# Tuning a minibinder against YbeY

The starting design is a 66-residue minibinder that lays two helices against the endoribonuclease YbeY from Planctomycetota. Every structure and binding outcome here comes from computation, not from experiment.

Target sequence: MPTLMNRDDATSDDDSSGGEPSEPPQPVPASEAVPVDVIDRTRQLRADECAFIQDGLIRLLGELQAACDRCVIEVVDDRRMSLLHGRWMNDPTPTDVLTFPMSAPDQPIDVDIAICLPEAERRSQELGHDRLRELLLYGLHGILHALGHDDHEPADYVRMHAEEDRLLEKIGLGGVFDSETPHQEGPRS

Starting binder sequence: MSEAERQRIIARIYQLQELLETANMQIVDIEYNEDTSPDGVAQKARYERKAAALKEEIERLERMLQ

The two are predicted to dock like this:
Amino acid sequence: MPTLMNRDDATSDDDSSGGEPSEPPQPVPASEAVPVDVIDRTRQLRADECAFIQDGLIRLLGELQAACDRCVIEVVDDRRMSLLHGRWMNDPTPTDVLTFPMSAPDQPIDVDIAICLPEAERRSQELGHDRLRELLLYGLHGILHALGHDDHEPADYVRMHAEEDRLLEKIGLGGVFDSETPHQEGPRS
Amino acid sequence: MSEAERQRIIARIYQLQELLETANMQIVDIEYNEDTSPDGVAQKARYERKAAALKEEIERLERMLQ
């Protein structure tokens, strides 16, 4: 569960100069300017890395033609992910993404998504890809869940995974399905 | 009202109750972490507004079932 936003007071942003949102959040909530916020609870991502995730998810929402009131991404470590997973799912083992929808699928998206940085690091090392790409995939997974995609059944898993790959290709991140790396067959989360 | 319409309203109430529980638990999480930063305050207010709106809609639907 996201509890802290350190993004709306980011000082500088666009390159290594800060990654700051273009609009101060006072007195109007940040939702007017940017529907996606990234809160890095690990403090291990640079501002430009958080912006990469934010910008990527905004582009993916556009590709989905999804109305979004608010999407909050909390980047967490294994410990916080285990606490969230145990509290909400009665399973304290770490996982890659947890989704907390506050909107029905027939409404504009209002969702909080926790994504696990150490898990993204482990997966990207195994697959030879960028950890930011994995984090973006985890955020996309949460957005698809908020839109009503289901991954309970094997066919639903396959359909959802194919949609994720298609969308990432559309925004220029097609390396997710490197045919020589079993990346796509391994991560079914 | 028809029985089918009644069942649709009941199903919607359950859906909204799940969303409300999520919003309430996020409020509890912020309070547990004692996050008093501007961002934490803003997020708590967002969750509180969402919870209030969900409660109002649930109550409206419940009145329709009376």

On the binder's first helix, Leu19 rests on target loop residues Met102 and Ser103, Thr22 meets target Trp88 and Phe100, and Met25 also lies against Trp88. Polar contacts flank this patch: binder Arg12 pairs with target Asp106, Gln26 hydrogen-bonds to target Asp112, and Asp29 pairs with target Arg80 and Arg87. From the second helix, Arg46, Tyr47 and Lys50 engage a target strand carrying Asp110 and Asp112.

Each candidate makes substitutions in the reference, the best binder so far, and is compared with it. The starting design is the first reference.

## Arg12 to Asn and Asn33 to Gln

The candidate with Arg12 to Asn and Asn33 to Gln is predicted to be a weaker binder than the reference. Arg12 forms a salt bridge with target Asp106, while Asn33 has no stable partner, and the candidate cannot be placed reliably on the target. Losing the charge is a plausible cause, but the two substitutions are not separated.

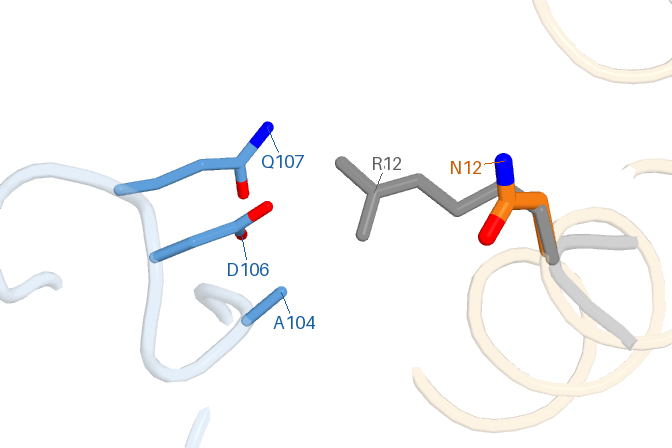
Arg12 to Asn is overlaid on the reference pose, with the old side chain gray, the new one orange, and target Ala104, Asp106 and Gln107 blue. Throughout, dashed lines are the polar contacts of just the one model drawn; the text counts only contacts that most of the models share.

## Arg12 to Glu

With Arg12 to Glu in place, the modelled binder plausibly binds worse. Glutamate puts a negative charge where arginine pairs with target Asp106, probably turning attraction into repulsion. No dependable binding mode emerges.

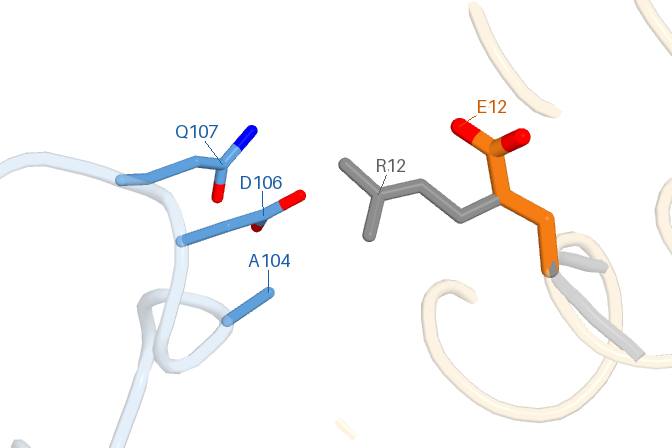
Arg12 to Glu is overlaid on the reference pose beside target Ala104, Asp106 and Gln107.

## Leu19 to Tyr

Predicted affinity after Leu19 to Tyr stands below that of the reference. Leucine fits against target Met102 and Ser103, whereas tyrosine leaves the binder's placement uncertain. Its larger, rigid ring may not fit beside this loop.

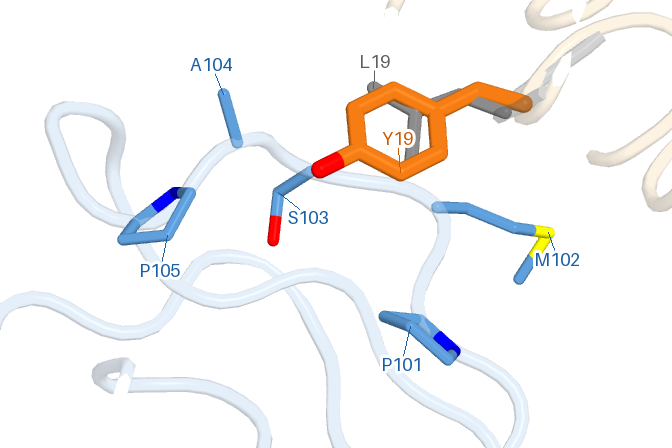
Leu19 to Tyr is overlaid on the reference pose along target Pro101 through Pro105.

## Arg12 to Met

The computed outlook for Arg12 to Met is likely negative. Methionine is long and flexible like arginine, but cannot form the salt bridge with target Asp106, and the pose becomes unreliable. Length alone appears insufficient.

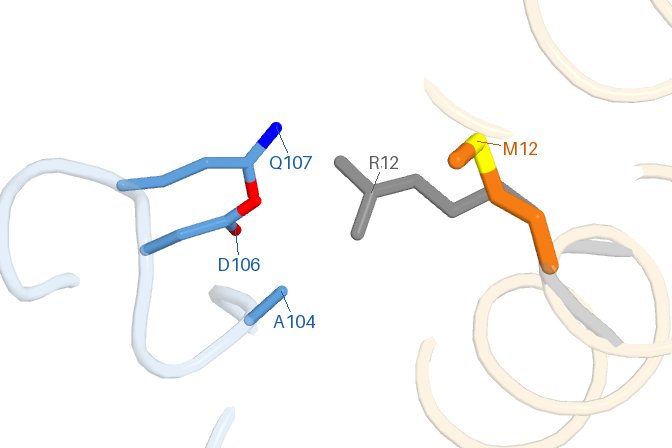
Arg12 to Met is overlaid on the reference pose near target Ala104, Asp106 and Gln107.

## Arg12 to Leu and Asp35 to Ile

Arg12 to Leu with Asp35 to Ile probably impairs modelled binding. Leucine gives up the charge facing target Asp106, while Asp35, in the binder's loop, has no lasting contact to lose. The candidate finds no convincing pose, which fits the other results at position 12, although Ile35 may contribute.

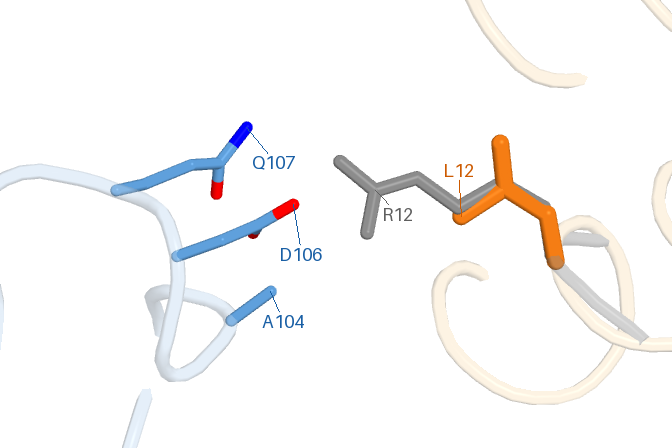
Arg12 to Leu is overlaid on the reference pose near target Ala104, Asp106 and Gln107.

## Ala23 to Leu

The Ala23 to Leu candidate is expected to bind more weakly than the reference. This first-helix alanine only grazes target Met102, and with leucine the complex is no longer well defined. A light contact need not mean there is room for a larger side chain.

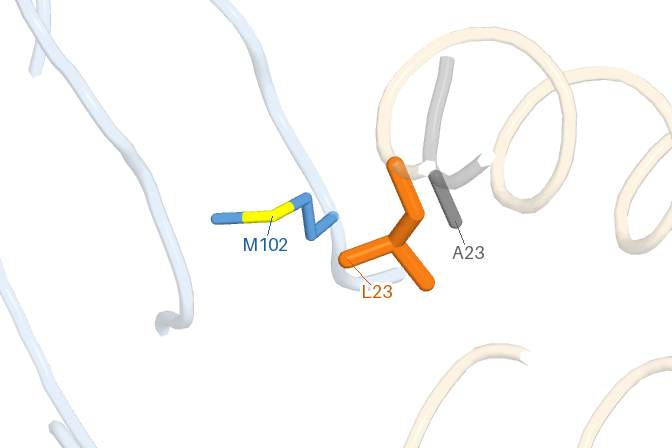
Ala23 to Leu is shown beside target Met102.

## Val28 to Ala

With Val28 to Ala, the modelled binder plausibly binds far better. Val28, on the first helix, has no consistent target contact, and alanine only brushes target Arg87. However, the pose shifts and contacts appear elsewhere: binder Gln15 meets target Ala104, Gln26 lies against target Phe100, and Asp35 pairs with target Arg41.

The smaller side chain may let the helix settle more closely, and alanine also favors helices more than β-branched valine does. This candidate becomes the reference.

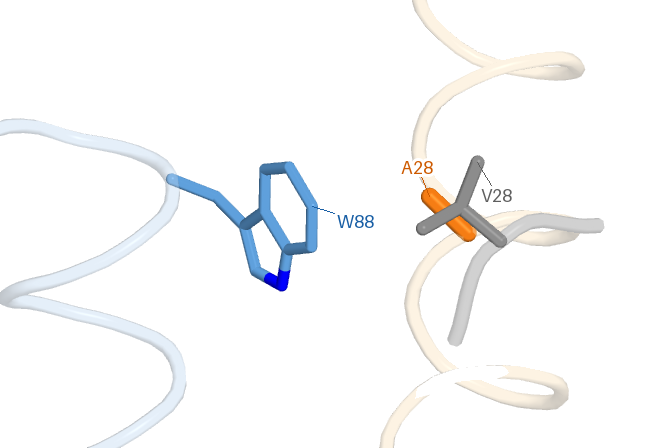
Val28 to Ala is shown beside target Trp88.

## Arg12 to Phe

Computed affinity after Arg12 to Phe falls far below that of the new reference. An aromatic ring cannot replace the salt bridge to target Asp106, and no trustworthy pose results. The charge pair seems to matter in the shifted arrangement too.

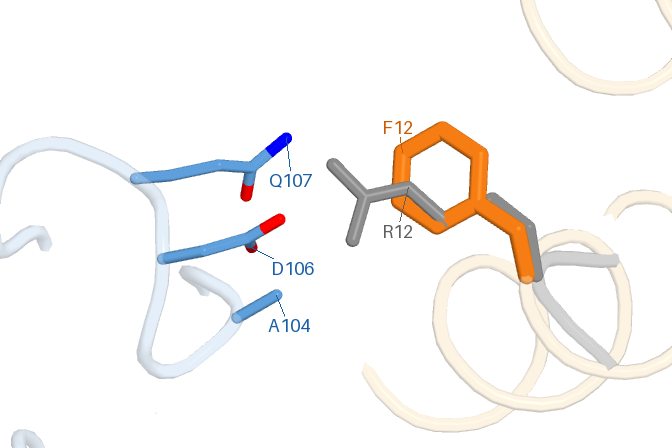
Arg12 to Phe is overlaid on the reference pose near target Ala104, Asp106 and Gln107.

## Thr22 to Tyr and Lys50 to Arg

The predicted outlook for Thr22 to Tyr with Lys50 to Arg is likely neutral. The binder adopts a different pose. Where Thr22 touches target Phe100, tyrosine also reaches target Leu84 and hydrogen-bonds to target Asp112. Arg50 keeps lysine's contact with target Met102, but trades the salt bridge with target Asp110 for a hydrogen bond to the backbone of target Pro101. Gains and losses may cancel, and neither substitution is kept.

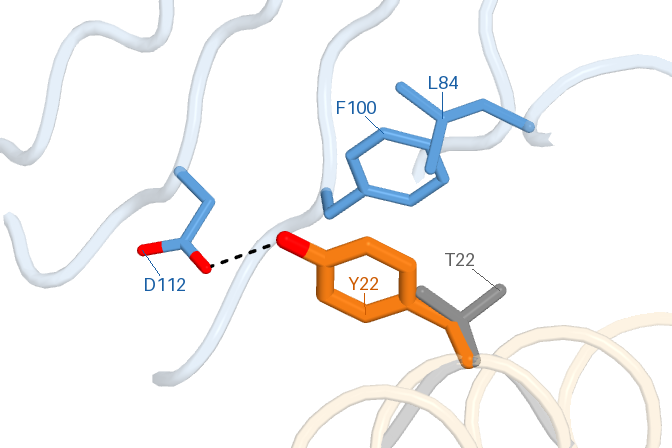
Thr22 to Tyr is shown with target Leu84, Phe100 and Asp112, the old binder overlaid on the new pose.

## Gln15 to His

Gln15 to His probably impairs modelled binding severely. This first-helix glutamine lies against target Ala104, and with histidine the binder has no clear placement. The stiffer ring may follow the target loop less well.

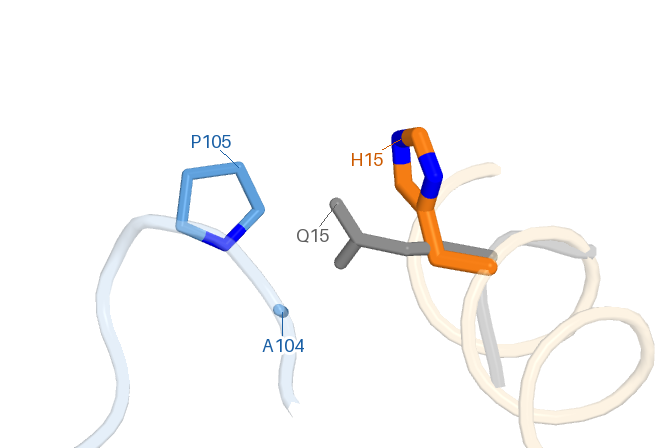
Gln15 to His is overlaid on the reference pose beside target Ala104 and Pro105.

## Lys50 to Arg

The candidate with Lys50 to Arg alone is predicted to be a far weaker binder than the reference. Lysine lies along target Met102 and pairs with target Asp110. Arginine preserves the charge, yet the pose becomes doubtful. Its broader tip may fit this site poorly, a cost that Tyr22 apparently offsets in the different pose of the earlier pair.

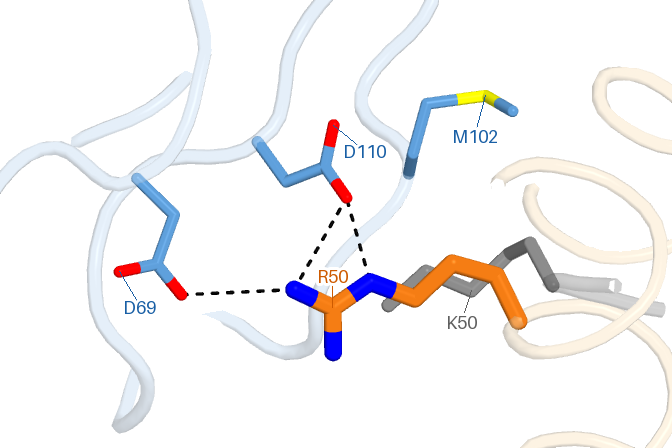
Lys50 to Arg is shown with target Asp69, Met102 and Asp110.

## Tyr32 to Leu and Asp35 to Ile

With Tyr32 to Leu and Asp35 to Ile, the modelled binder plausibly binds about the same. Tyr32, on the first helix, rests against target Arg87, which leucine scarcely reaches, and Ile35 loses the salt bridge to target Arg41. These contacts appear dispensable, at least when changed together. The reference stays.

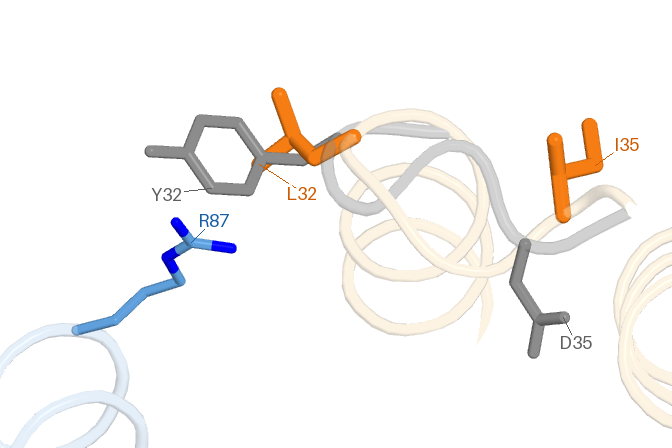
Tyr32 to Leu and Asp35 to Ile are shown with target Arg87, the old binder overlaid on the new pose.

## Lys44 to Tyr

Predicted affinity after Lys44 to Tyr stands above that of the reference. Neither side chain at this second-helix position holds a persistent target contact, so the contacts do not explain the gain. Tyr44 joins Ala28 in the reference.

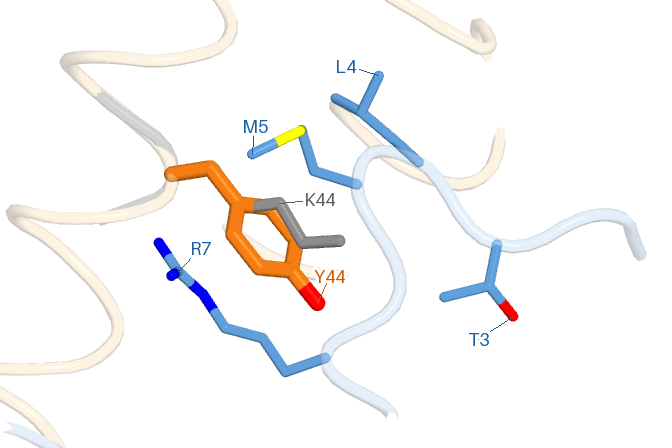
Lys44 to Tyr is shown with target Thr3, Leu4, Met5 and Arg7, the old binder overlaid on the new pose.

## Gln26 to Arg and Tyr47 to His

The computed outlook for Gln26 to Arg with Tyr47 to His is likely positive. Arg26 stays against target Phe100 and replaces glutamine's hydrogen bond with salt bridges to target Glu74 and Asp112, though it also approaches the positive target Arg80. His47 keeps tyrosine's contact with target Met102 and its hydrogen bond to Asp112, but no longer packs against that aspartate.

Added positive charge plausibly suits this acidic patch, but neither substitution can be credited alone. Both are carried forward.

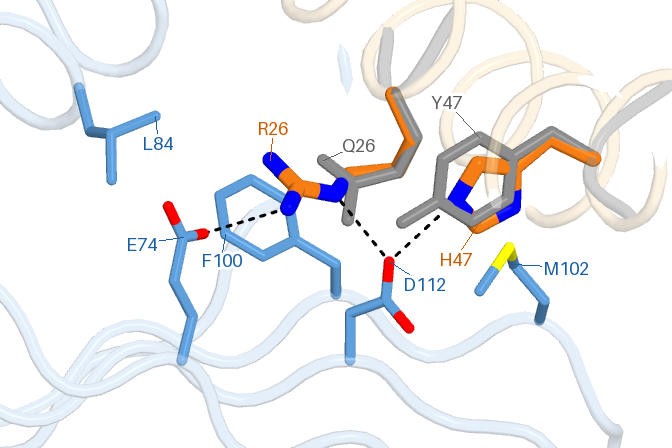
Gln26 to Arg and Tyr47 to His are shown with target Glu74, Leu84, Phe100, Met102 and Asp112, the old binder overlaid on the new pose.

## Gln43 to Leu

Gln43 to Leu probably makes no difference to predicted binding. This second-helix glutamine touches target Val72, and leucine extends the contact to target Ile39. Meanwhile, binder Arg46 loses its salt bridge with target Asp112, which may offset the extra hydrophobic packing. Gln43 stays.

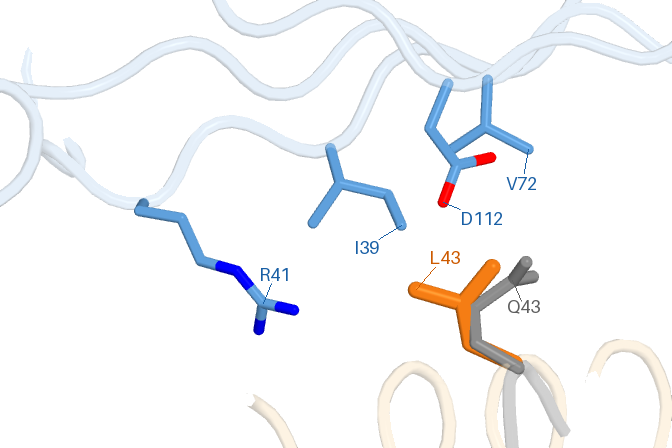
Gln43 to Leu is shown with target Ile39, Arg41, Val72 and Asp112.

## Met25 to Ser

The Met25 to Ser candidate is expected to bind far more weakly than the reference. Both side chains touch target Trp88, but small, polar serine presumably covers much less of the indole ring. Met25 is retained.

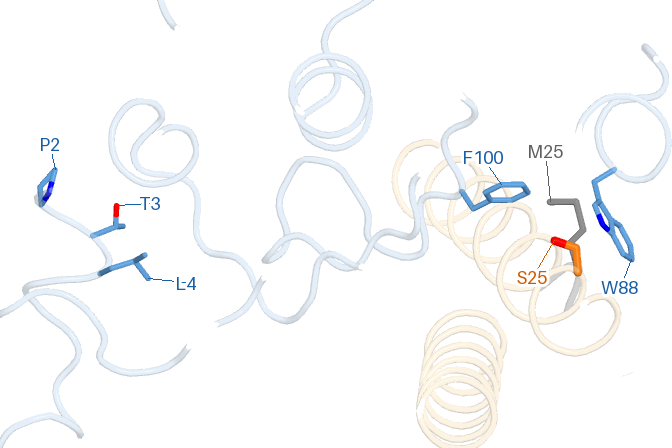
Met25 to Ser is shown with target Pro2, Thr3, Leu4, Trp88 and Phe100.

## The resulting design

The best design combines Gln26 to Arg, Val28 to Ala, Lys44 to Tyr and Tyr47 to His. It is predicted to bind far better than the start, with a confidently modelled interface.

Its sequence: MSEAERQRIIARIYQLQELLETANMRIADIEYNEDTSPDGVAQYARHERKAAALKEEIERLERMLQ

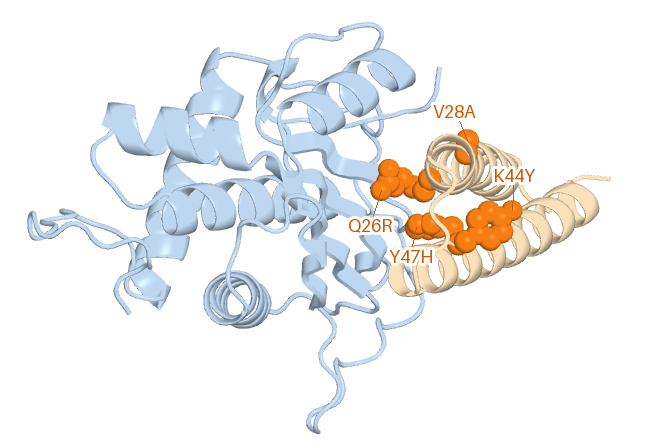
The whole complex is shown with the target pale blue, the binder pale orange, and side chains that differ from the start as orange spheres.

## What this target wants from a binder

The predictions favor positive side chains facing the target's acidic residues: binder Arg12 at target Asp106, Arg26 at Glu74 and Asp112, Arg46 at Asp110 and Asp112, and Lys50 at Asp110. Arg26 is supported only together with the hydrogen-bonding His47, and Arg46 by its contacts alone.

They also favor closely fitted packing along the first helix, with flexible Gln15 on target Ala104, aliphatic Leu19 on the target loop around Met102, and long, hydrophobic Met25 on target Trp88. Alanine is preferred at binder positions 23 and 28, and tyrosine at 44 for reasons that remain unclear. Positions 32, 35 and 43 look more tolerant.

The changes to avoid in the binder are removing the positive charge at 12, introducing the rings tried at 15 and 19, adding bulk at 23 or 28, placing a small polar residue at 25, and swapping Lys50 for arginine on its own.